Sequence edits in a minibinder directed at a tRNA methyltransferase

The target was tRNA1(Val) (adenine(37)-N6)-methyltransferase from Bacteroidota, possibly a single domain of it.

Target sequence: MESFCFKEFKVRQSHSAMKVNTDGVLLGAWLSLPSVGSFRVLDIGTGTGVIALIVAQRLSKLFSTSLKDQFSIDAIDIDKPSVDEANYNFSQSPWTSHLSAMEISLQDLLSAKTQMKYDLVVSNPPYFTDSLKAPSARRSSARHNHDLPYRSIIESAIQMLKDKGKLAIVLPAEEGERFITLATMGSLHLARRCKVKTLASKKEKRYLLEFIKSPPSDNVQEEVLIMQQTGGLEYTEQYKDLTKEFYLKF

Starting binder sequence: MSPTEAARKEQNKRKRNLARFLLHQQARYPGDFSPEALRTQRRVIRALREQLRAAGDTEDAALLRD

Computed backbone of the complex, before any changes:
Amino acid sequence: MESFCFKEFKVRQSHSAMKVNTDGVLLGAWLSLPSVGSFRVLDIGTGTGVIALIVAQRLSKLFSTSLKDQFSIDAIDIDKPSVDEANYNFSQSPWTSHLSAMEISLQDLLSAKTQMKYDLVVSNPPYFTDSLKAPSARRSSARHNHDLPYRSIIESAIQMLKDKGKLAIVLPAEEGERFITLATMGSLHLARRCKVKTLASKKEKRYLLEFIKSPPSDNVQEEVLIMQQTGGLEYTEQYKDLTKEFYLKF
Amino acid sequence: MSPTEAARKEQNKRKRNLARFLLHQQARYPGDFSPEALRTQRRVIRALREQLRAAGDTEDAALLRD
Repeated sequence: MESFCFKEFKVRQSHSAMKVNTDGVLLGAWLSLPSVGSFRVLDIGTGTGVIALIVAQRLSKLFSTSLKDQFSIDAIDIDKPSVDEANYNFSQSPWTSHLSAMEISLQDLLSAKTQMKYDLVVSNPPYFTDSLKAPSARRSSARHNHDLPYRSIIESAIQMLKDKGKLAIVLPAEEGERFITLATMGSLHLARRCKVKTLASKKEKRYLLEFIKSPPSDNVQEEVLIMQQTGGLEYTEQYKDLTKEFYLKF
Repeated sequence: MSPTEAARKEQNKRKRNLARFLLHQQARYPGDFSPEALRTQRRVIRALREQLRAAGDTEDAALLRD
């Protein structure tokens, strides 16, 4: 049985198609959370449930003095083994009552026009780094198929986010630029961007992005996260401070 | 199993999943939906149940009970 151990929870990943990875941990640790009020989250493509668990840990500490349930996280995935494993991981965590994973496609959810509203939509979607599928997609307009998951995420945020709700997403830098363009066309406005670099001397490989569903802001908060010190042997204090509440090694 | 039968089973699974999701939301968030939203959700659930019954789906007997 394969598991990844964090400080306050454990993630079994024996059956999930997507294992715990740095992108999901960074997104969960980095995204903006409120300090007050009830808070409802949708995690799209939950995999093992790791992002949902990180967000639950953070919200539980923010709301620790309240006797009421103040948050809930709905996690969805199309892969039943992943959903079952996410629910197992939720059941073993301190936040079981706040977390639920369900097998459903985003397309089916959108078509039903369910009128559910969320404060936060979060996703670490699979990237098209699976370019080995390009030959089979050649006859179906491969570029259009690349944008389809992003358009579905954007449409879900437009339909299901509350006013001033936020979409948080992690993407490769090039995919992130394309996503920003698509989101702007749908009236989701970039509010925060973090360029993630392995080393200060390297170009960013990932974007952490946060969009807001309400009137556009002229002020995008721009950030840079450098993960490793020069030489690549030690992590930066910035990276450690961001992730120390989760990773055992910090 | 034939391709047509596989496609039909997949469609029924997707319908069950949507009905389960909506019922779960109503149970989990009982005060969060307006009367209009609830009516819409109930209409969708009813239609899904009817389609599953017409297809002879028996995978989730509890889902098909009103």

All structures and all effects of sequence changes were inferred by computation rather than measured.

1. The first design changed binder Q to R at position 25 and F to P at position 33, and was predicted to bind more weakly. R25 replaced a hydrogen bond to target D74 with a salt bridge, but binder Y29 lost its own hydrogen bond to that aspartate. In the binder's loop, P33 gave up the phenylalanine's contact with target M116. Either loss may have outweighed the new charge pair.

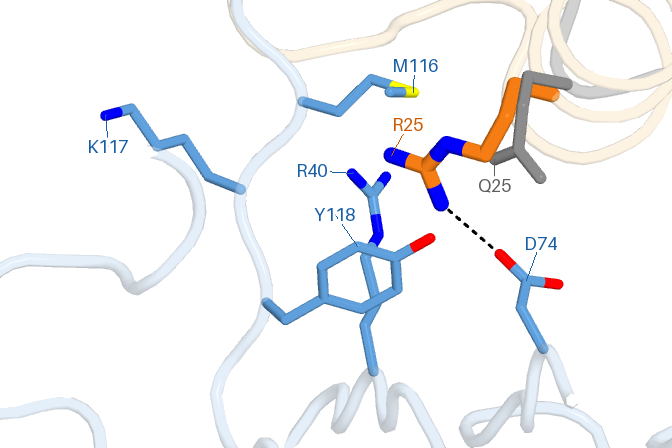
Q to R at position 25 near target R40, D74, M116 and Y118, with the old side chain gray, the new one orange and target residues blue. Each close-up shows one of several predicted models, with close polar atoms joined by dashes; the discussion ignores those that don't recur across predictions.

2. Introducing H to Y at position 24 and T to D at position 40 improved predicted binding. On the first helix, H24 had hydrogen-bonded to target S100 and touched M102. The longer tyrosine lay against both and reached target D74, forming a hydrogen bond. Binder Q25 also gained one to target Y118, while L22 left target T114. Since binder D40 made no lasting contact, tyrosine was the likelier cause, though it was not tested alone. This design became the parent sequence.

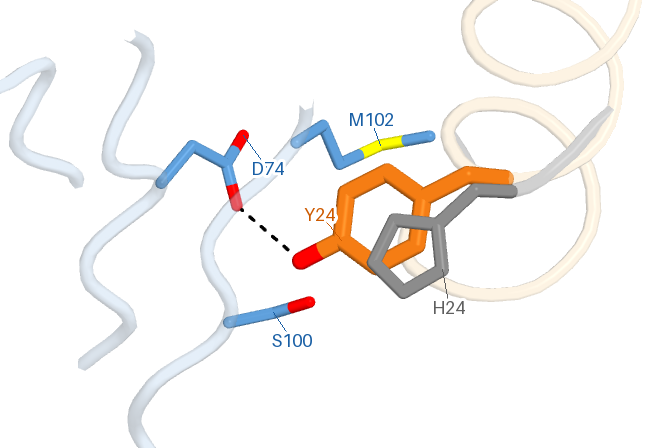
H to Y at position 24, with target D74, S100 and M102.

3. L to F at position 18 with A to L at position 37 was likely detrimental to binding, relative to the parent sequence. L18 had rested against target I104 and A112, whereas the bulkier ring retained only A112. On the second helix, L37 touched target Q115 as alanine had, and binder F33 lost target M116. Larger side chains thus brought no new partners.

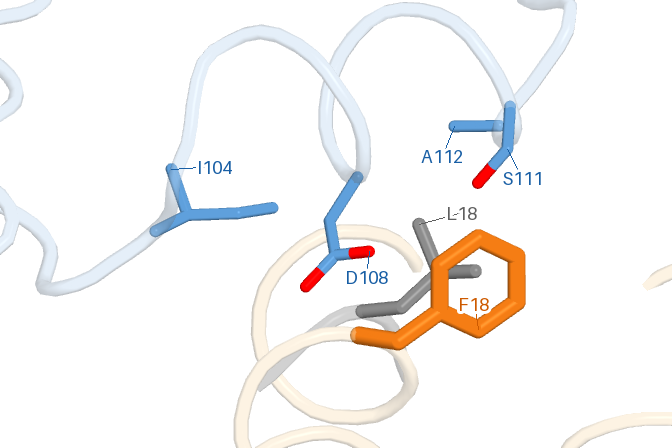
L to F at position 18, with target I104, D108, S111 and A112.

4. The design with R to K at position 14 and L to M at position 18 was modelled as a much weaker binder. K14 stayed beside target D108 but lost the salt bridge, perhaps because lysine lacks arginine's reach and broad charged head. M18 moved from target I104 toward D108 and S111, exchanging a hydrophobic partner for polar ones.

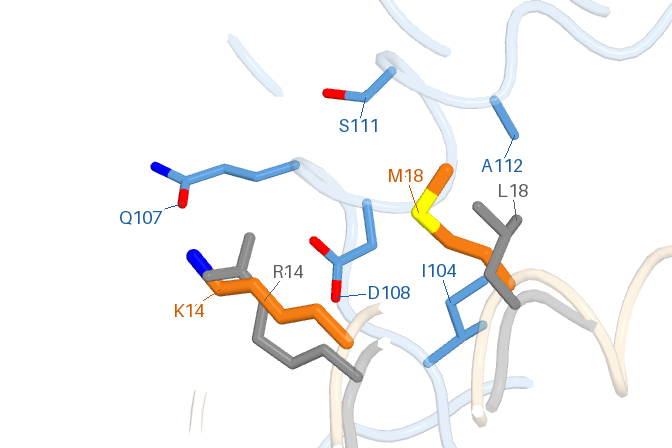
R to K at position 14 and L to M at position 18, with target I104, D108, S111 and A112.

5. F to V at position 21 with D to S at position 32 probably made a worse binder. Valine kept the phenylalanine's hydrophobic partners, target M102, I104 and L109, and added A112, though it offered less surface to bury. S32 could not maintain the salt bridge to target R40. Binder K13 and N17 also released target E103, with N17 turning to I104 and D108.

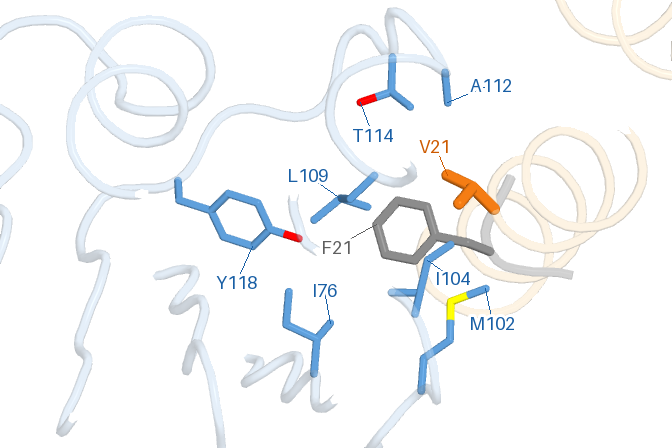
F to V at position 21, with target M102, I104, L109 and A112.

6. With L to Y at position 18 and D to E at position 32, predicted binding dropped sharply. Y18 met target S111 and A112 but left I104, and binder F21 and F33 lost target M102 and M116, respectively. E32 preserved the salt bridge to target R40, making disturbed hydrophobic packing the more plausible explanation.

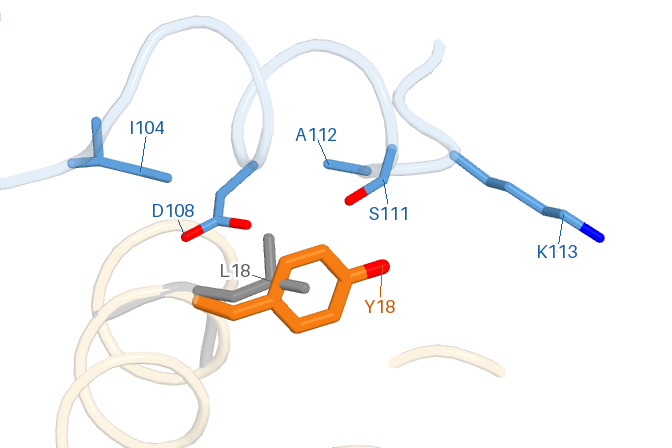
L to Y at position 18, with target I104, S111 and A112.

7. Modelled with the target, the design carrying R to K at position 20 and Y to Q at position 24 seemed a weaker binder. K20 only grazed target M102. Q24 behaved like the original histidine, bonding to target S100 and touching M102 without reaching D74. Binder R28 formed a salt bridge to that aspartate, but this apparently did not replace the tyrosine or the hydrogen bond lost between binder Q25 and target Y118.

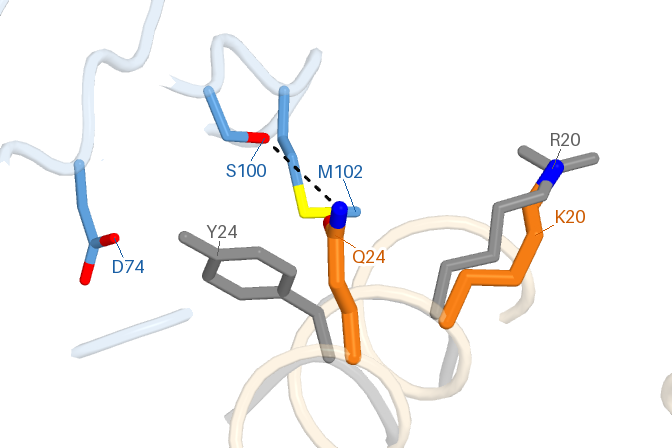
R to K at position 20 and Y to Q at position 24, with target D74, S100 and M102.

8. Introducing Q to F at position 25 and D to M at position 32 gave a large decline in predicted binding. Both new side chains lay against target M116. However, F25 could not make glutamine's hydrogen bonds to target D74 and Y118, and M32 touched target R40 without pairing with its charge. Hydrophobic contact seemed a poor substitute for these polar interactions taken together.

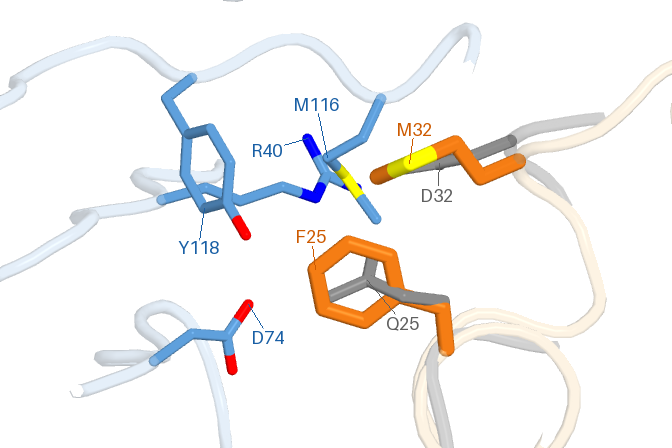
Q to F at position 25 and D to M at position 32, with target R40, D74, M116 and Y118.

9. Q to K at position 26 with Q to Y at position 41 was likely unfavorable for binding. Neither position held a persistent target contact before or after. Target M116 lost binder Y29 and F33 and gained F21, suggesting an indirect effect that the edited residues' contacts did not explain.

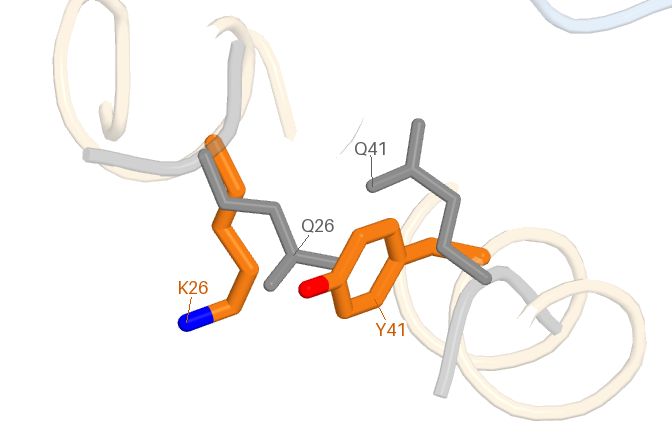
Q to K at position 26 and Q to Y at position 41, with no target residue close enough to draw.

10. The design combining L to F at position 18 and Y to I at position 24 was predicted to bind far more weakly. This time F18 kept target I104 and A112 and added T114. I24, short and without a hydroxyl, retained only target M102, losing D74 and S100. As in design 7, binder R28 paired with target D74 and Q25 lost target Y118, which pointed toward the missing tyrosine.

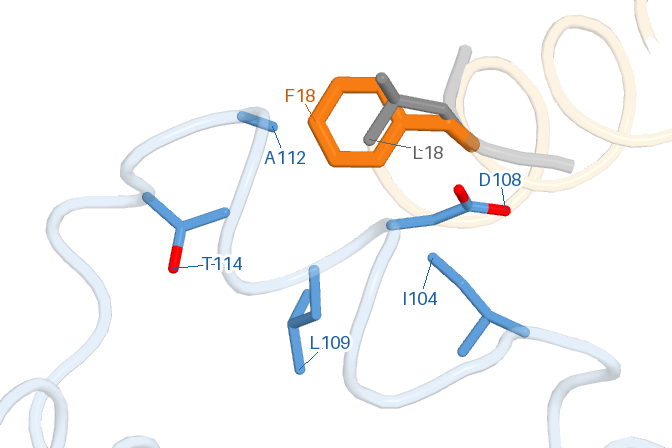
L to F at position 18, with target I104, L109, A112 and T114.

11. F to I at position 21 with Y to M at position 24 probably made a much worse binder. I21 kept the hydrophobic partners of F21 and added target M116. M24 touched target D74, M102 and M116 but lacked tyrosine's hydrogen bond. The binder shifted on the target, and its Q25 lost the bonds to target D74 and Y118, suggesting that one or both rings had helped set its position.

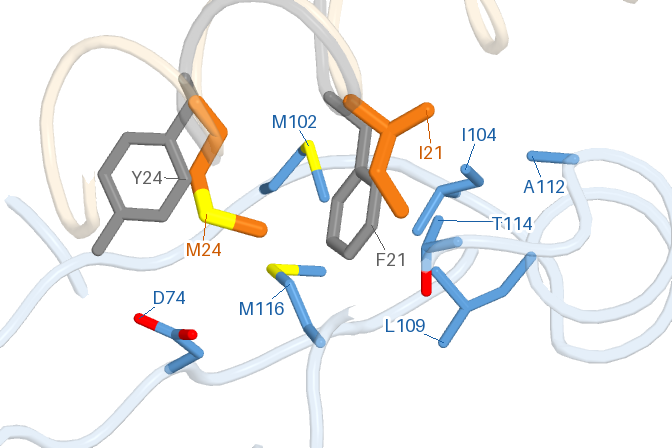
F to I at position 21 and Y to M at position 24, with target D74, M102, I104, L109 and M116.

12. With R to K at position 14 and R to Y at position 28, modelled binding fell steeply. K14 again lost the salt bridge to target D108. Y28 settled against target S72, which arginine had only brushed, while binder Y29 lost target M116. This recurrence without an edit at position 18 strengthened the case for R14, without isolating it.

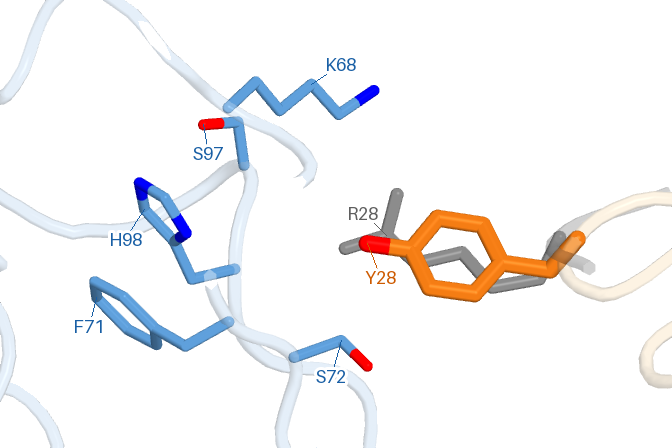
R to Y at position 28, with target F71, S72, S97 and H98.

13. The design with D to N at position 32 and A to K at position 37 appeared a weaker binder in the model. Asparagine kept aspartate's shape but not its charge, reducing the salt bridge with target R40 to a hydrogen bond. K37 merely retained contact with target Q115. The lost charge pair was the more visible cost, although lysine may have contributed.

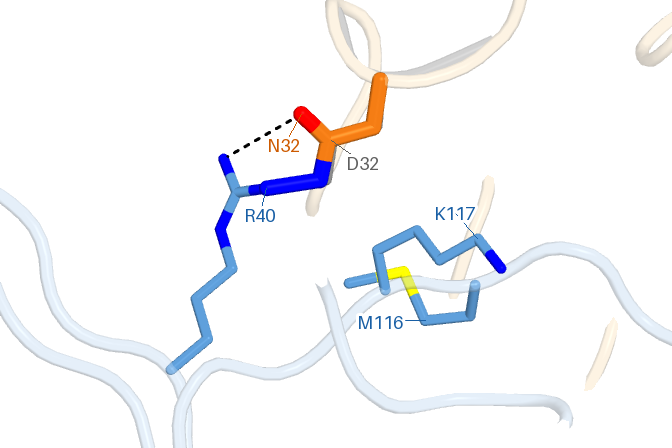
D to N at position 32, with target R40, M116 and K117.

14. Introducing Q to M at position 11 and E to D at position 50 improved predicted binding. Neither position engaged the target consistently, before or after. Binder D32 gained contact with target M116 and Q25 lost its hydrogen bond to target D74, but these changes did not readily explain the gain. This design became the parent sequence, retaining the edits of design 2.

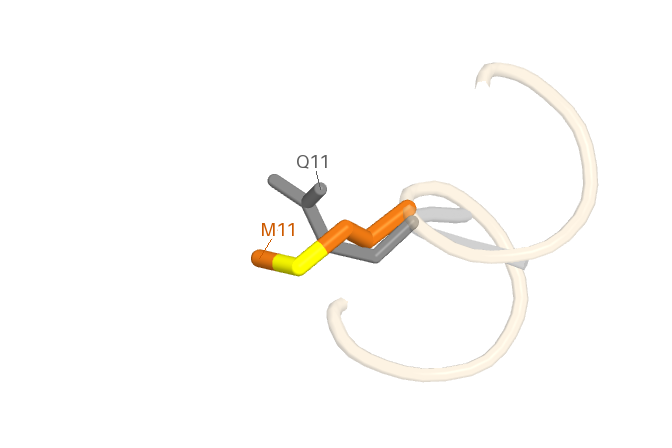
Q to M at position 11, with no target residue close enough to draw.

15. R to E at position 14 with L to M at position 18 was likely very detrimental to binding. E14 put a negative charge beside target D108, presumably turning attraction into repulsion. M18 again left target I104 for D108 and S111, and a new contact between binder L22 and target A112 apparently did not compensate.

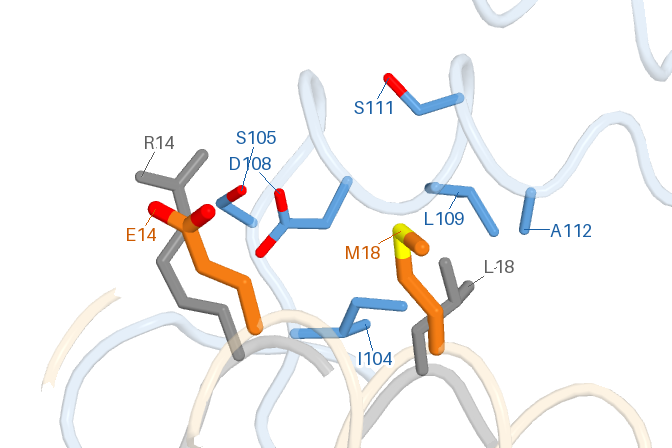
R to E at position 14 and L to M at position 18, with target I104, D108, S111 and A112.

16. The design with Q to L at position 26 and F to W at position 33 was predicted to bind about as well as the parent sequence. Position 26 remained out of contact. The larger ring of W33 kept target Q115 and added M116, while binder D32 lost M116, possibly an even exchange.

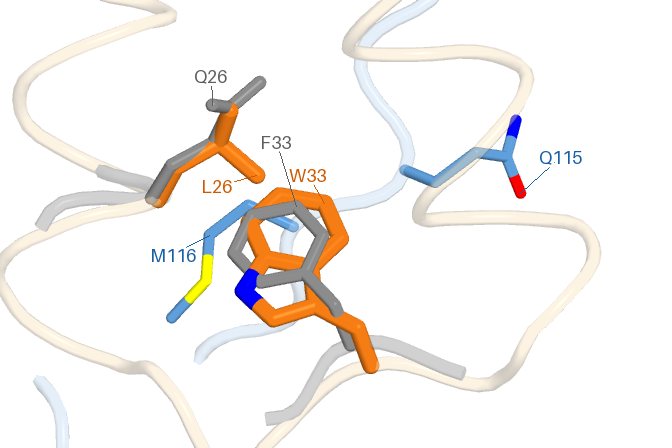
Q to L at position 26 and F to W at position 33, with target Q115 and M116.

17. T to A at position 4 with A to M at position 37 probably made a worse binder. Position 4 had no regular target partner in either form. M37 touched target Q115 as alanine had, but binder F33 lost that residue and D32 lost target M116. The longer side chain may have crowded the neighboring loop.

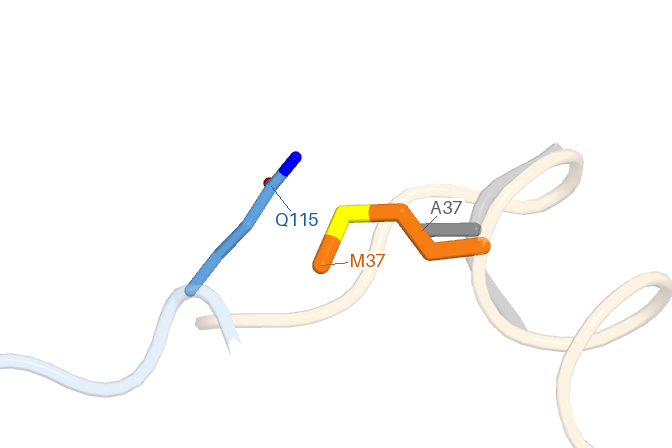
A to M at position 37 near target Q115, with the old binder laid onto the new pose.

18. With Q to L at position 25 and R to N at position 28, predicted binding held roughly steady. L25 replaced a hydrogen bond to target T114 with nonpolar contact and kept M116, while binder Q41 bonded to the target's T114 backbone. Binder D32 and A37 lost target M116 and Q115, respectively. N28 gave up only glancing contacts. The edits were not carried forward.

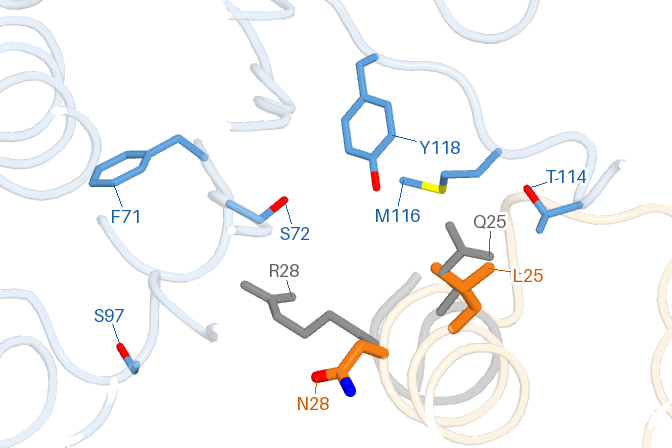
Q to L at position 25 and R to N at position 28, with target F71, S72, S97, T114 and M116.

Design 14 was the best overall, with a confidently modelled interface and predicted binding far better than at the start. It carried Q to M at position 11, H to Y at position 24, T to D at position 40 and E to D at position 50.

Final binder sequence: MSPTEAARKEMNKRKRNLARFLLYQQARYPGDFSPEALRDQRRVIRALRDQLRAAGDTEDAALLRD

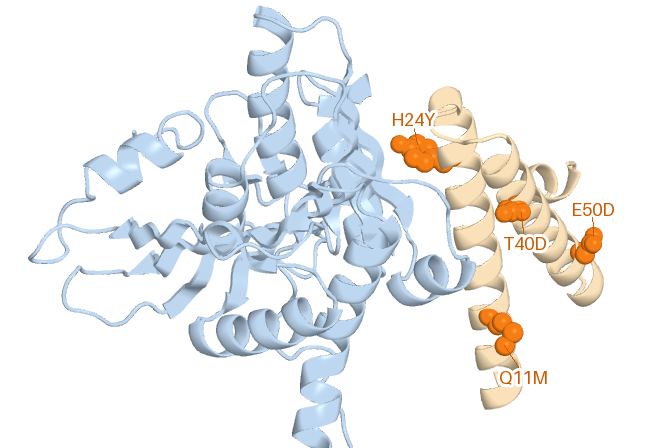
The final complex, with the target pale blue, the binder pale orange and side chains differing from the start as orange spheres.

Because edits came in pairs, the preferences at individual positions remained inferences. The predictions favored a hydrophobic center on the binder's first helix, with leucine at 18 against target I104 and A112, and phenylalanine at 21 against target I76, M102, I104 and L109. Beside it, they favored tyrosine at 24, whose ring covered target S100 and M102 while its hydroxyl reached D74. Complementary charges flanked this center, with binder R14 paired to target D108 and binder D32 to target R40. Binder K13 and N17 held target E103, and binder Y29 bonded to target S72 and D74, although these positions were never edited.

Near target T114, Q115 and M116, the predictions accepted glutamine or leucine at binder position 25 and phenylalanine or tryptophan at 33, and favored a small alanine at 37. They disfavored designs with lysine or glutamate at 14, methionine or an aromatic at 18, a smaller aliphatic residue at 21, glutamine, isoleucine or methionine at 24, arginine or phenylalanine at 25, an uncharged residue at 32, or a longer side chain at 37.